# Designing a nanobody against a Breoghania protein-tyrosine-phosphatase

This site on the Breoghania protein-tyrosine-phosphatase mixes charged and polar side chains with aromatic rings, prolines and exposed loop backbone. A binder has to cover the nonpolar surface while compensating any polar group that it cuts off from water.

The target sequence, possibly one domain of the protein: MCNVLFVCPDNAVLGPMAEACLNRAACGEMRAFSAAVHPAGRLHPRVERLLRGRGHATDALQPKSWEIFALPHAPAPDLLIGLGLRLPFVEPEWNGHPQRRHWHLTALDGDPAAGDIPALYQAIKTAVSDFLLDENGPPMRRAG

The starting nanobody (VHH): EVQLVESGGGLVQAGGSLRLSCVASGIDANLNYMAWYRQPPGNERDWVATIINGFLSYADSVKGRFTVSRDNAKNTLYLQMNSLEPEDTATYYCWDLQRQIWGQGTLVTVSS

A model of the two together, with the target as the first chain:
């Protein structure tokens, strides 16, 4: 089981969509989470409606700090994927040694919340599909 | 805002079973990022179990004996404790990882 952590500006728009898409598509080989350095207070209502309308469960998608995944008993990330930001130089002390990637989303122009949320969802879905087809995908090895 | 209230503690003999409840209340309360901790008398809080988006982990000392579950309709997290030992005597707390809030605690005493 590979743990993928999407890191995004506020965990209200991009991260939730990526988490939902990957968890649906990965067929149990991977587990996705999402978080932010500075999480918003709640999931964006238009994102919540879109995801529910596409059959995704949304109850676990509320914004959260990426520091939760550095707790000793939390699922340790194997892969960090930056969405809509560059990962900051200062990161939590992870329990392992995650690899880092950055996804460029062509539909993203400025503030994700002000943008075309259906187009962002489609771009994320495509990026997830491309990621899963990559023979050199996420690291598959976890301690234990 | 969000409040956590534990219940179900009490006195039980070694080998017995007990189920603790943690009820989350307040606007937007949910149980997707939660943990159980316990504080033995005179000691620091120790981690017991965690649920993160449906993924469960347990401390080695309780694995196989304790089980976390939830009832989303009641906004309640449970800790089923079987095969209790005197070393399980502690005040048990639930912890909301997202909001960083503790419950009040519920005392479990396991007698020899």
């Amino acid at each position: 089981m590979c743990n993928v952590l999407f890191v995004c500006p506020d965990n209200a728009v991009l991260g939730p969509m990526a988490e939902a898409c990957l968890n649906r598509a990965a067929c149990g080989e991977m587990r996705a989470f999402s978080a932010a350095v500075h999480p918003a207070g709640r999931l964006h209502p238009r994102v919540e409606r879109l995801l529910r309308g596409r059959g995704h469960a949304t109850d676990a998608l509320q914004p959260k700090s990426w520091e939760i995944f550095a707790l000793p008993h939390a699922p340790a990330p194997d892969l960090l994927i930056g969405l809509g930001l560059r990962l900051p130089f200062v990161e939590p002390e992870w329990n392992g040694h995650p690899q880092r990637r950055h996804w460029h989303l062509t539909a993203l122009d400025g503030d994700p919340a002000a943008g075309d949320i259906p187009a962002l969802y489609q771009a994320i879905k495509t990026a997830v599909s491309d990621f899963l087809l990559d023979e050199n995908g996420p690291p598959m090895r976890r301690a234990g | 805002e969000v409040q956590l209230v534990e219940s179900g503690g009490g006195l039980v003999q070694a080998g017995g079973s007990l189920r603790l409840s943690c009820v989350a209340s307040g606007i937007d309360a949910n149980l997707n990022y939660m943990a159980w901790y316990r504080q033995p008398p005179g000691n620091e809080r120790d981690w017991v179990a965690t649920i993160i988006n449906g993924f469960l982990s347990y401390a080695d000392s309780v694995k196989g004996r304790f089980t976390v579950s939830r009832d989303n309709a009641k906004n309640t997290l449970y800790l089923q404790m079987n095969s209790l030992e005197p070393e399980d005597t502690a005040t048990y707390y639930c912890w909301d990882l997202q909001r960083q809030i503790w419950g009040q605690g519920t005392l479990v005493t396991v007698s020899s």

All structures and binding outcomes here are computed rather than measured. Numbering is sequential along each chain and follows no antibody scheme.

At the start, binder Asn32 and Tyr33 in CDR1 hydrogen-bond to the backbone of target Asp59 and Ala60, respectively. CDR2 spans target Glu19, Arg31, Phe33, Phe69 and the loop from His73 to Pro75, while CDR3 reaches target Pro63. Each design is built from and compared with the parent sequence, meaning the best so far.

1. The Tyr33Val/Ser57Asn/Gln98Trp variant is predicted to bind the target about equally well. Binder positions 33 and 98 give up hydrogen bonds to the backbone of target Ala60 and Pro63. Both now touch target Ile68, and the tryptophan also reaches target Pro39. Binder Asn57 keeps the bond to the backbone of target His73. New nonpolar contact may offset the lost bonds. The parent sequence is unchanged.

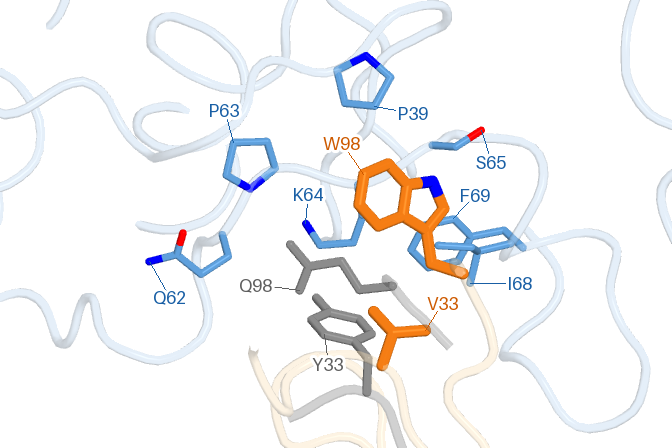
Gln98Trp and Tyr33Val, with old side chains gray and new ones orange, near target Pro39, Pro63, Lys64 and Ile68 in blue. Each close-up shows one of several predicted models, with close polar atoms joined by dashes; the text goes by what most predictions agree on, which may be fewer bonds.

2. Tyr33Trp/Thr50Asp within the binding region strongly disfavors predicted binding. In the parent sequence, binder Tyr33 meets target Ala60 and Lys64, and binder Thr50 in CDR2 rests against target His73. The variant cannot be placed reliably, so contacts do not explain the result. Neither substitution is kept.

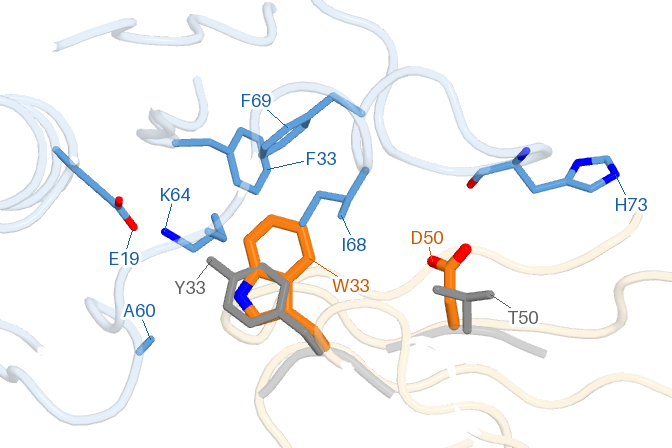
Tyr33Trp and Thr50Asp with target Ala60, Lys64 and His73.

3. Following Asn30Ser/Asn32Ser/Ser57Arg, predicted affinity for the target increases. Binder Asn30 only grazes the target, whereas Ser30 hydrogen-bonds to the backbone of target Asp59. Binder Ser32 also bonds to that aspartate. Binder Arg57 lies against target His73, replacing a backbone bond. The shorter CDR1 side chains may fit better around the aspartate, though no substitution is tested alone. This becomes the parent sequence.

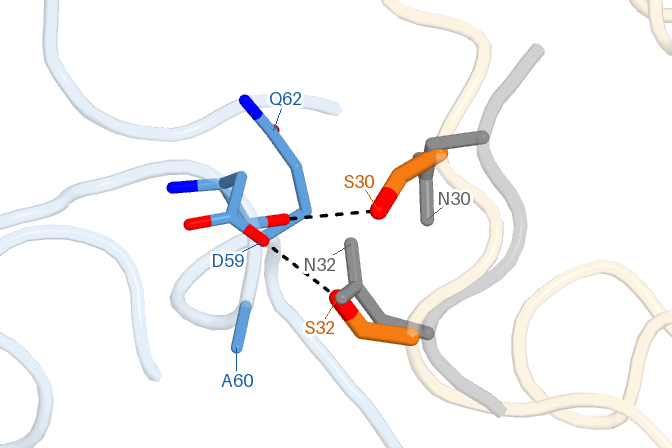
Asn32Ser and Asn30Ser with target Asp59, Ala60 and Gln62.

4. All told, the Asp28Ser/Ser32Phe variant is modelled as binding more strongly. Binder position 28 in CDR1 loses its salt bridge to target Arg42, and binder Phe32 lies across target Asp59 and Ala60 without the serine's hydrogen bond. Binder Tyr37 and Thr50 gain bonds to target His73, while binder Asn53 leaves target Glu19 and Phe33. Covering the loop with a ring, along with the new bonds, may outweigh these losses. Both substitutions are carried forward.

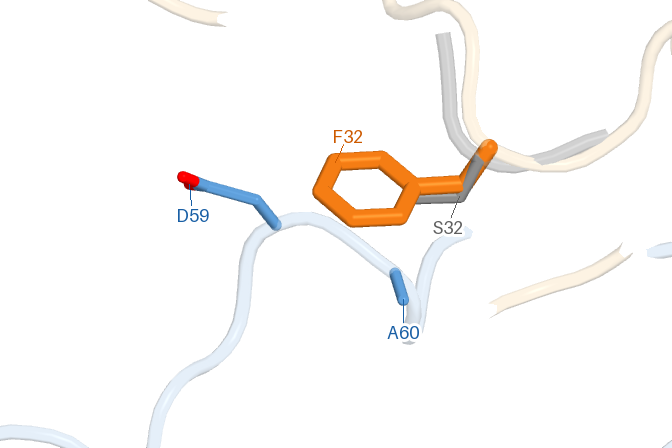
Ser32Phe with target Asp59 and Ala60.

5. The Thr50Arg/Phe55Ser variant is expected to bind far worse. Binder Arg50 still hydrogen-bonds to target His73, now at its backbone. Binder Phe55 in CDR2 covers target Ala74 and Pro75, but serine makes no lasting contact. Uncovering that nonpolar patch is a plausible cause, although the bulky arginine may contribute. The parent sequence stands.

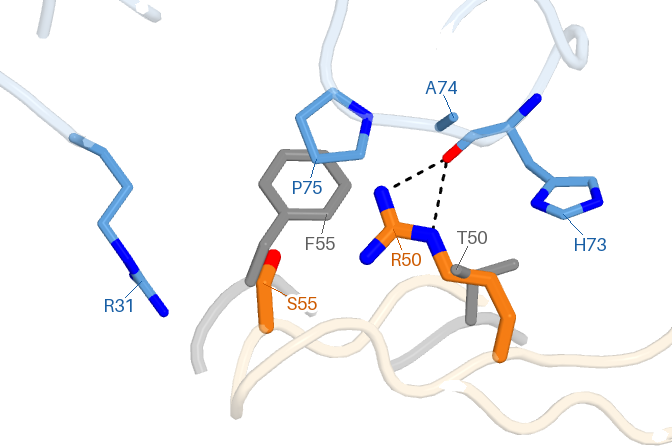
Phe55Ser and Thr50Arg with target Arg31, His73, Ala74 and Pro75.

6. Gln98Ile in CDR3 favors predicted binding. The glutamine hydrogen-bonds to the backbone of target Gln62 and Pro63, whereas isoleucine nestles against target Gln62 and Lys64. Binder Tyr33 also gains contact with target Ala60, including a backbone hydrogen bond. As the only substitution, Gln98Ile earns the credit, perhaps because the carbon stretches of glutamine and lysine offer a surface for a nonpolar partner. It joins the parent sequence.

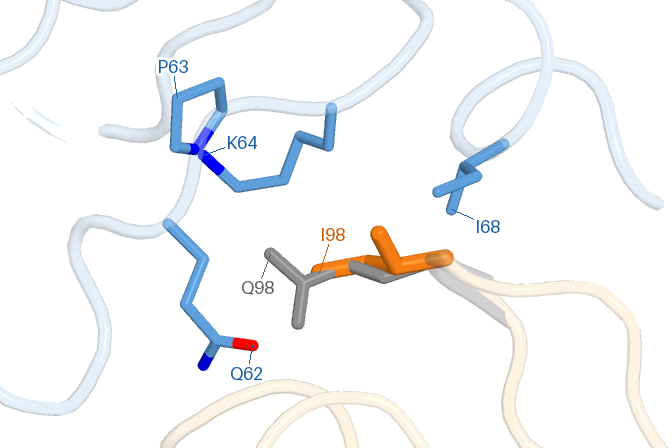
Gln98Ile with target Gln62, Pro63, Lys64 and Ile68.

7. After Phe32Asn/Phe55Met, computed affinity decreases sharply. Binder Asn32 replaces ring contact with hydrogen bonds to target Asp59. Binder Met55 keeps target Arg31 and Pro75 but trades Ala74 for Phe33. Binder Asn53 gains hydrogen bonds, while binder Arg57 loses its bond to target Pro72. The added polar contacts apparently cannot make up for the two rings, and the design is dropped.

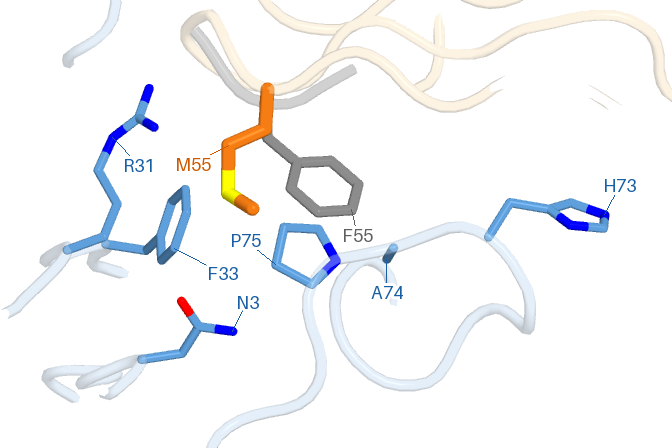
Phe55Met with target Arg31, Phe33, Ala74 and Pro75.

8. Overall, the Tyr33Asp variant is predicted to bind much more weakly. The tyrosine bonds to the backbone of target Ala60 and leans on target Ala60 and Lys64. Aspartate instead forms a hydrogen bond to target Gln62 and a salt bridge to target Lys64. This single substitution suggests that the charge pair repays neither the lost ring contact nor the cost of stripping water from a carboxylate. Tyrosine stays.

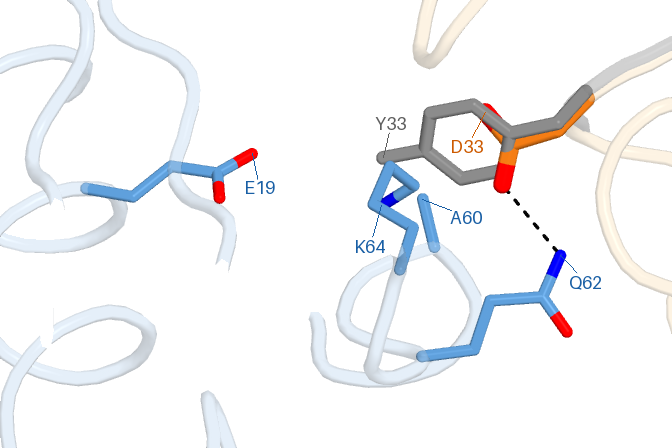
Tyr33Asp with target Glu19, Ala60, Gln62 and Lys64.

9. The Ser30Asn/Phe32Asn/Ile98Gln variant is expected to bind far worse. Restoring these starting residues costs binder position 30 its current hydrogen bond, to target Gln62. Binder Asn32 and Gln98 recover bonds to the backbone of target Asp59 and Pro63, but binder Tyr33 loses target Ala60. The result is consistent with nonpolar contact serving better at positions 32 and 98. The reversions are discarded.

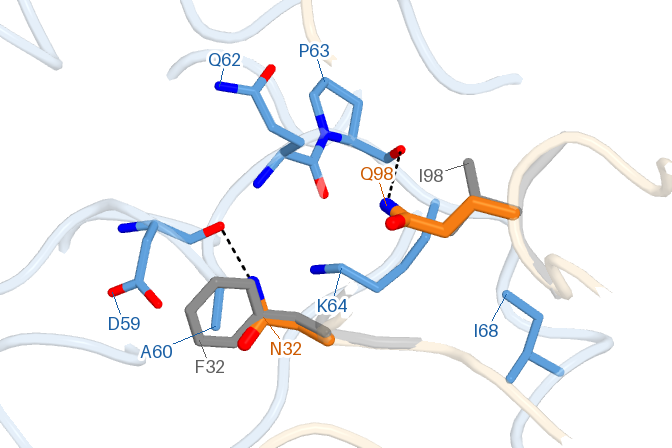
Ile98Gln and Phe32Asn with target Asp59, Ala60, Gln62, Pro63 and Lys64.

10. Tyr33Trp/Ile98Met strongly disfavors modelled binding. Binder Trp33 reaches target Phe33, Ile68 and Phe69 but lacks the bond to target Ala60, and binder Met98 keeps target Gln62 while losing Lys64. Binder Arg57 also lets go of target Pro72 and His73. The larger ring or the unbranched methionine may disturb how the binder sits. The parent sequence is retained.

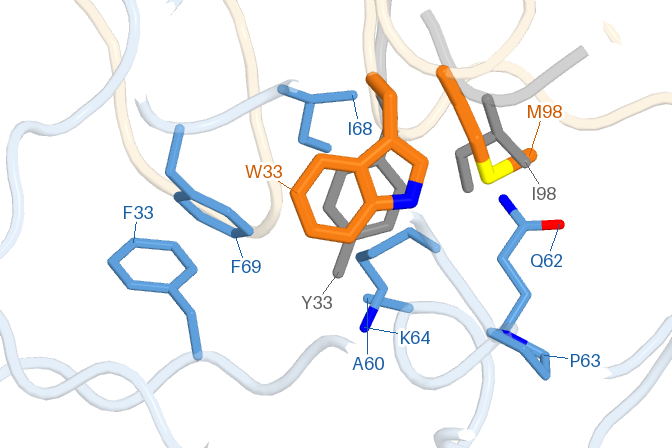
Tyr33Trp and Ile98Met with target Phe33, Ala60, Gln62, Lys64 and Phe69.

11. With Ser30Tyr/Tyr33Phe/Ile52Val, predicted affinity decreases. Binder Tyr30 touches target Asp59 and bonds to target Gln62 through its own backbone. Without a hydroxyl, binder position 33 loses the bond to target Ala60. The shorter binder Val52 in CDR2 keeps target Phe33 and Pro75 but misses Ala74. Preserving ring and nonpolar character may explain why this decline is not severe. None of these substitutions is kept.

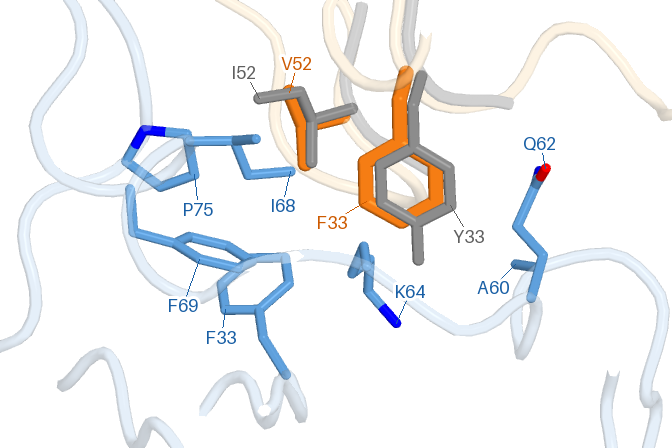
Tyr33Phe and Ile52Val with target Phe33, Ala60, Lys64 and Pro75.

12. All told, the Tyr33His/Ile52Arg/Phe55Gly variant is computed to bind much more weakly. No dependable binding geometry emerges, so its contacts are unknown. Binder Ile52 and Phe55 ordinarily share target Ala74 and Pro75, a patch that a charged side chain and a glycine would probably cover poorly. The design is set aside.

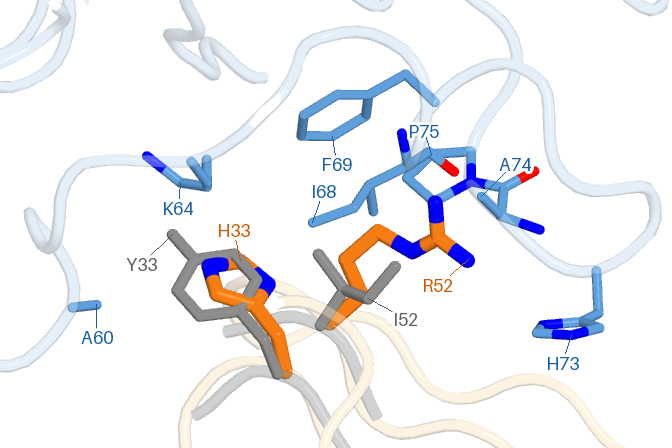
Ile52Arg and Tyr33His, laid onto the parent sequence's pose, with target Ala60, Lys64, Ala74 and Pro75.

13. The Ile52Thr/Phe55Ser/Ile98Val variant is predicted to bind far worse. Binder Thr52 retains only target Pro75, binder Ser55 has no stable partner, and binder Val98 keeps target Lys64 but loses Gln62. The binder shifts, and its Tyr33 leaves target Ala60. Shrinking these side chains together probably removes too much nonpolar contact. The parent sequence stands.

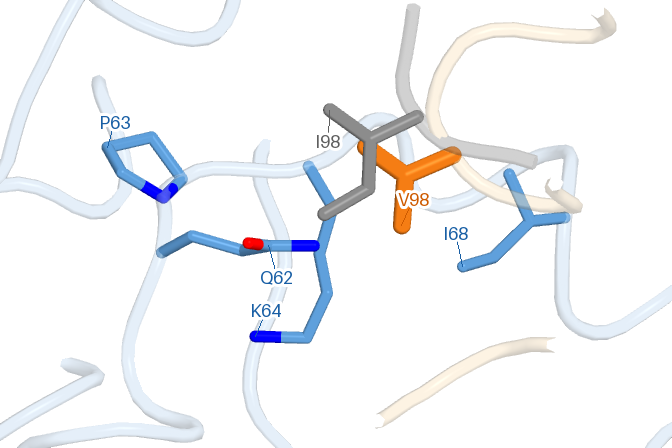
Ile98Val with target Gln62, Pro63, Lys64 and Ile68.

14. Tyr33Trp/Asn53Phe/Arg57Gln strongly disfavors predicted binding. Here binder Trp33 keeps the bond to the backbone of target Ala60, and binder Phe53 touches that alanine as the asparagine does. Binder Gln57, however, loses the bond to target Pro72 and only brushes target His73, while binder Ile52 loses target Phe33 and Ala74. A looser CDR2 may be responsible, despite new hydrogen bonds elsewhere. The design is not adopted.

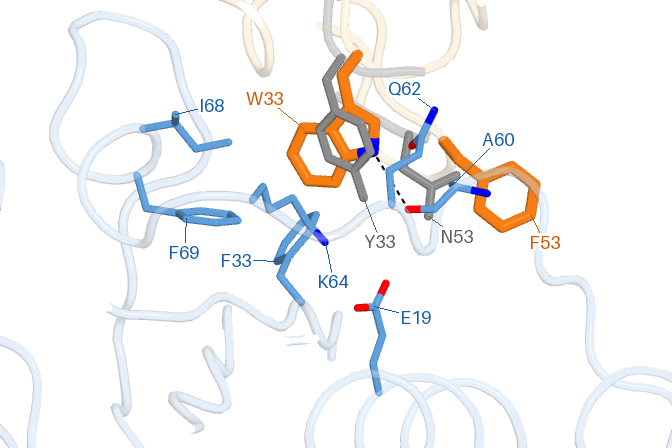
Tyr33Trp and Asn53Phe with target Phe33, Ala60, Gln62, Lys64 and Phe69.

15. Following Phe32His/Ile52Lys/Phe55Arg, expected affinity decreases greatly. The replaced side chains cover target Asp59, Ala60, Ala74 and Pro75, among others, and the variant has no trustworthy placement for comparison. Positive charges may be unwelcome on the nonpolar patch beside target Arg31. The parent sequence is unchanged.

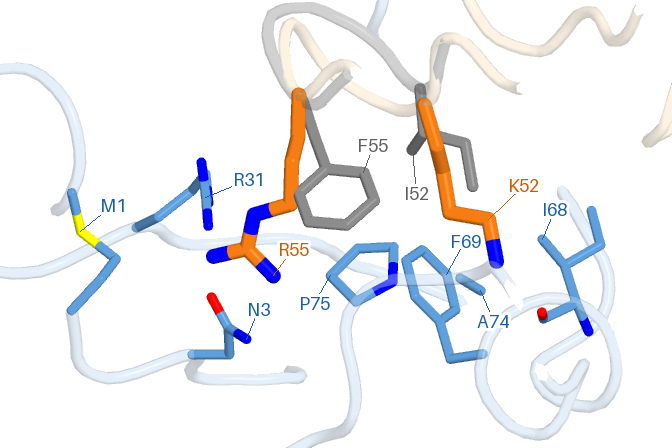
Ile52Lys and Phe55Arg, laid onto the parent sequence's pose, with target Arg31, Phe69, Ala74 and Pro75.

The best overall is design 6, carrying Asp28Ser/Asn30Ser/Asn32Phe/Ser57Arg/Gln98Ile. It is predicted to bind far better than the starting nanobody, with a confidently modelled interface.

Its sequence: EVQLVESGGGLVQAGGSLRLSCVASGISASLFYMAWYRQPPGNERDWVATIINGFLRYADSVKGRFTVSRDNAKNTLYLQMNSLEPEDTATYYCWDLIRQIWGQGTLVTVSS

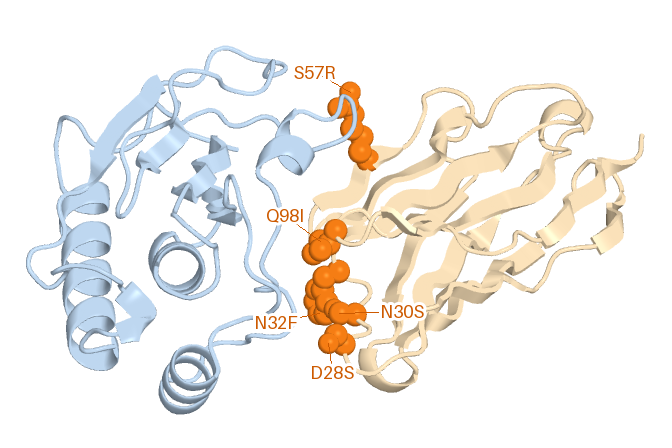
The whole final complex, with the target pale blue, the binder pale orange and side chains that differ from the start as orange spheres.

The predictions favor nonpolar coverage of two target loops, supported by hydrogen bonds. Along target Asp59 to Lys64, they favor binder Phe32, Tyr33 with both ring and hydroxyl, and the branched Ile98, accompanied by a small polar Ser30. Only positions 33 and 98 are tested by single substitutions, so the other preferences are inferred from combinations.

Along target Pro72 to Pro75, the predictions favor bulky hydrophobic side chains, binder Ile52 and Phe55, over target Ala74 and Pro75. Binder Thr50, Arg57 and the framework residues Tyr37 and Trp47 surround target His73, with the arginine also bonding to the loop backbone. The predictions argue against small polar or charged residues at binder positions 52 and 55, aspartate or tryptophan at 33, and giving up nonpolar contact at 32 or 98 merely to add a hydrogen bond.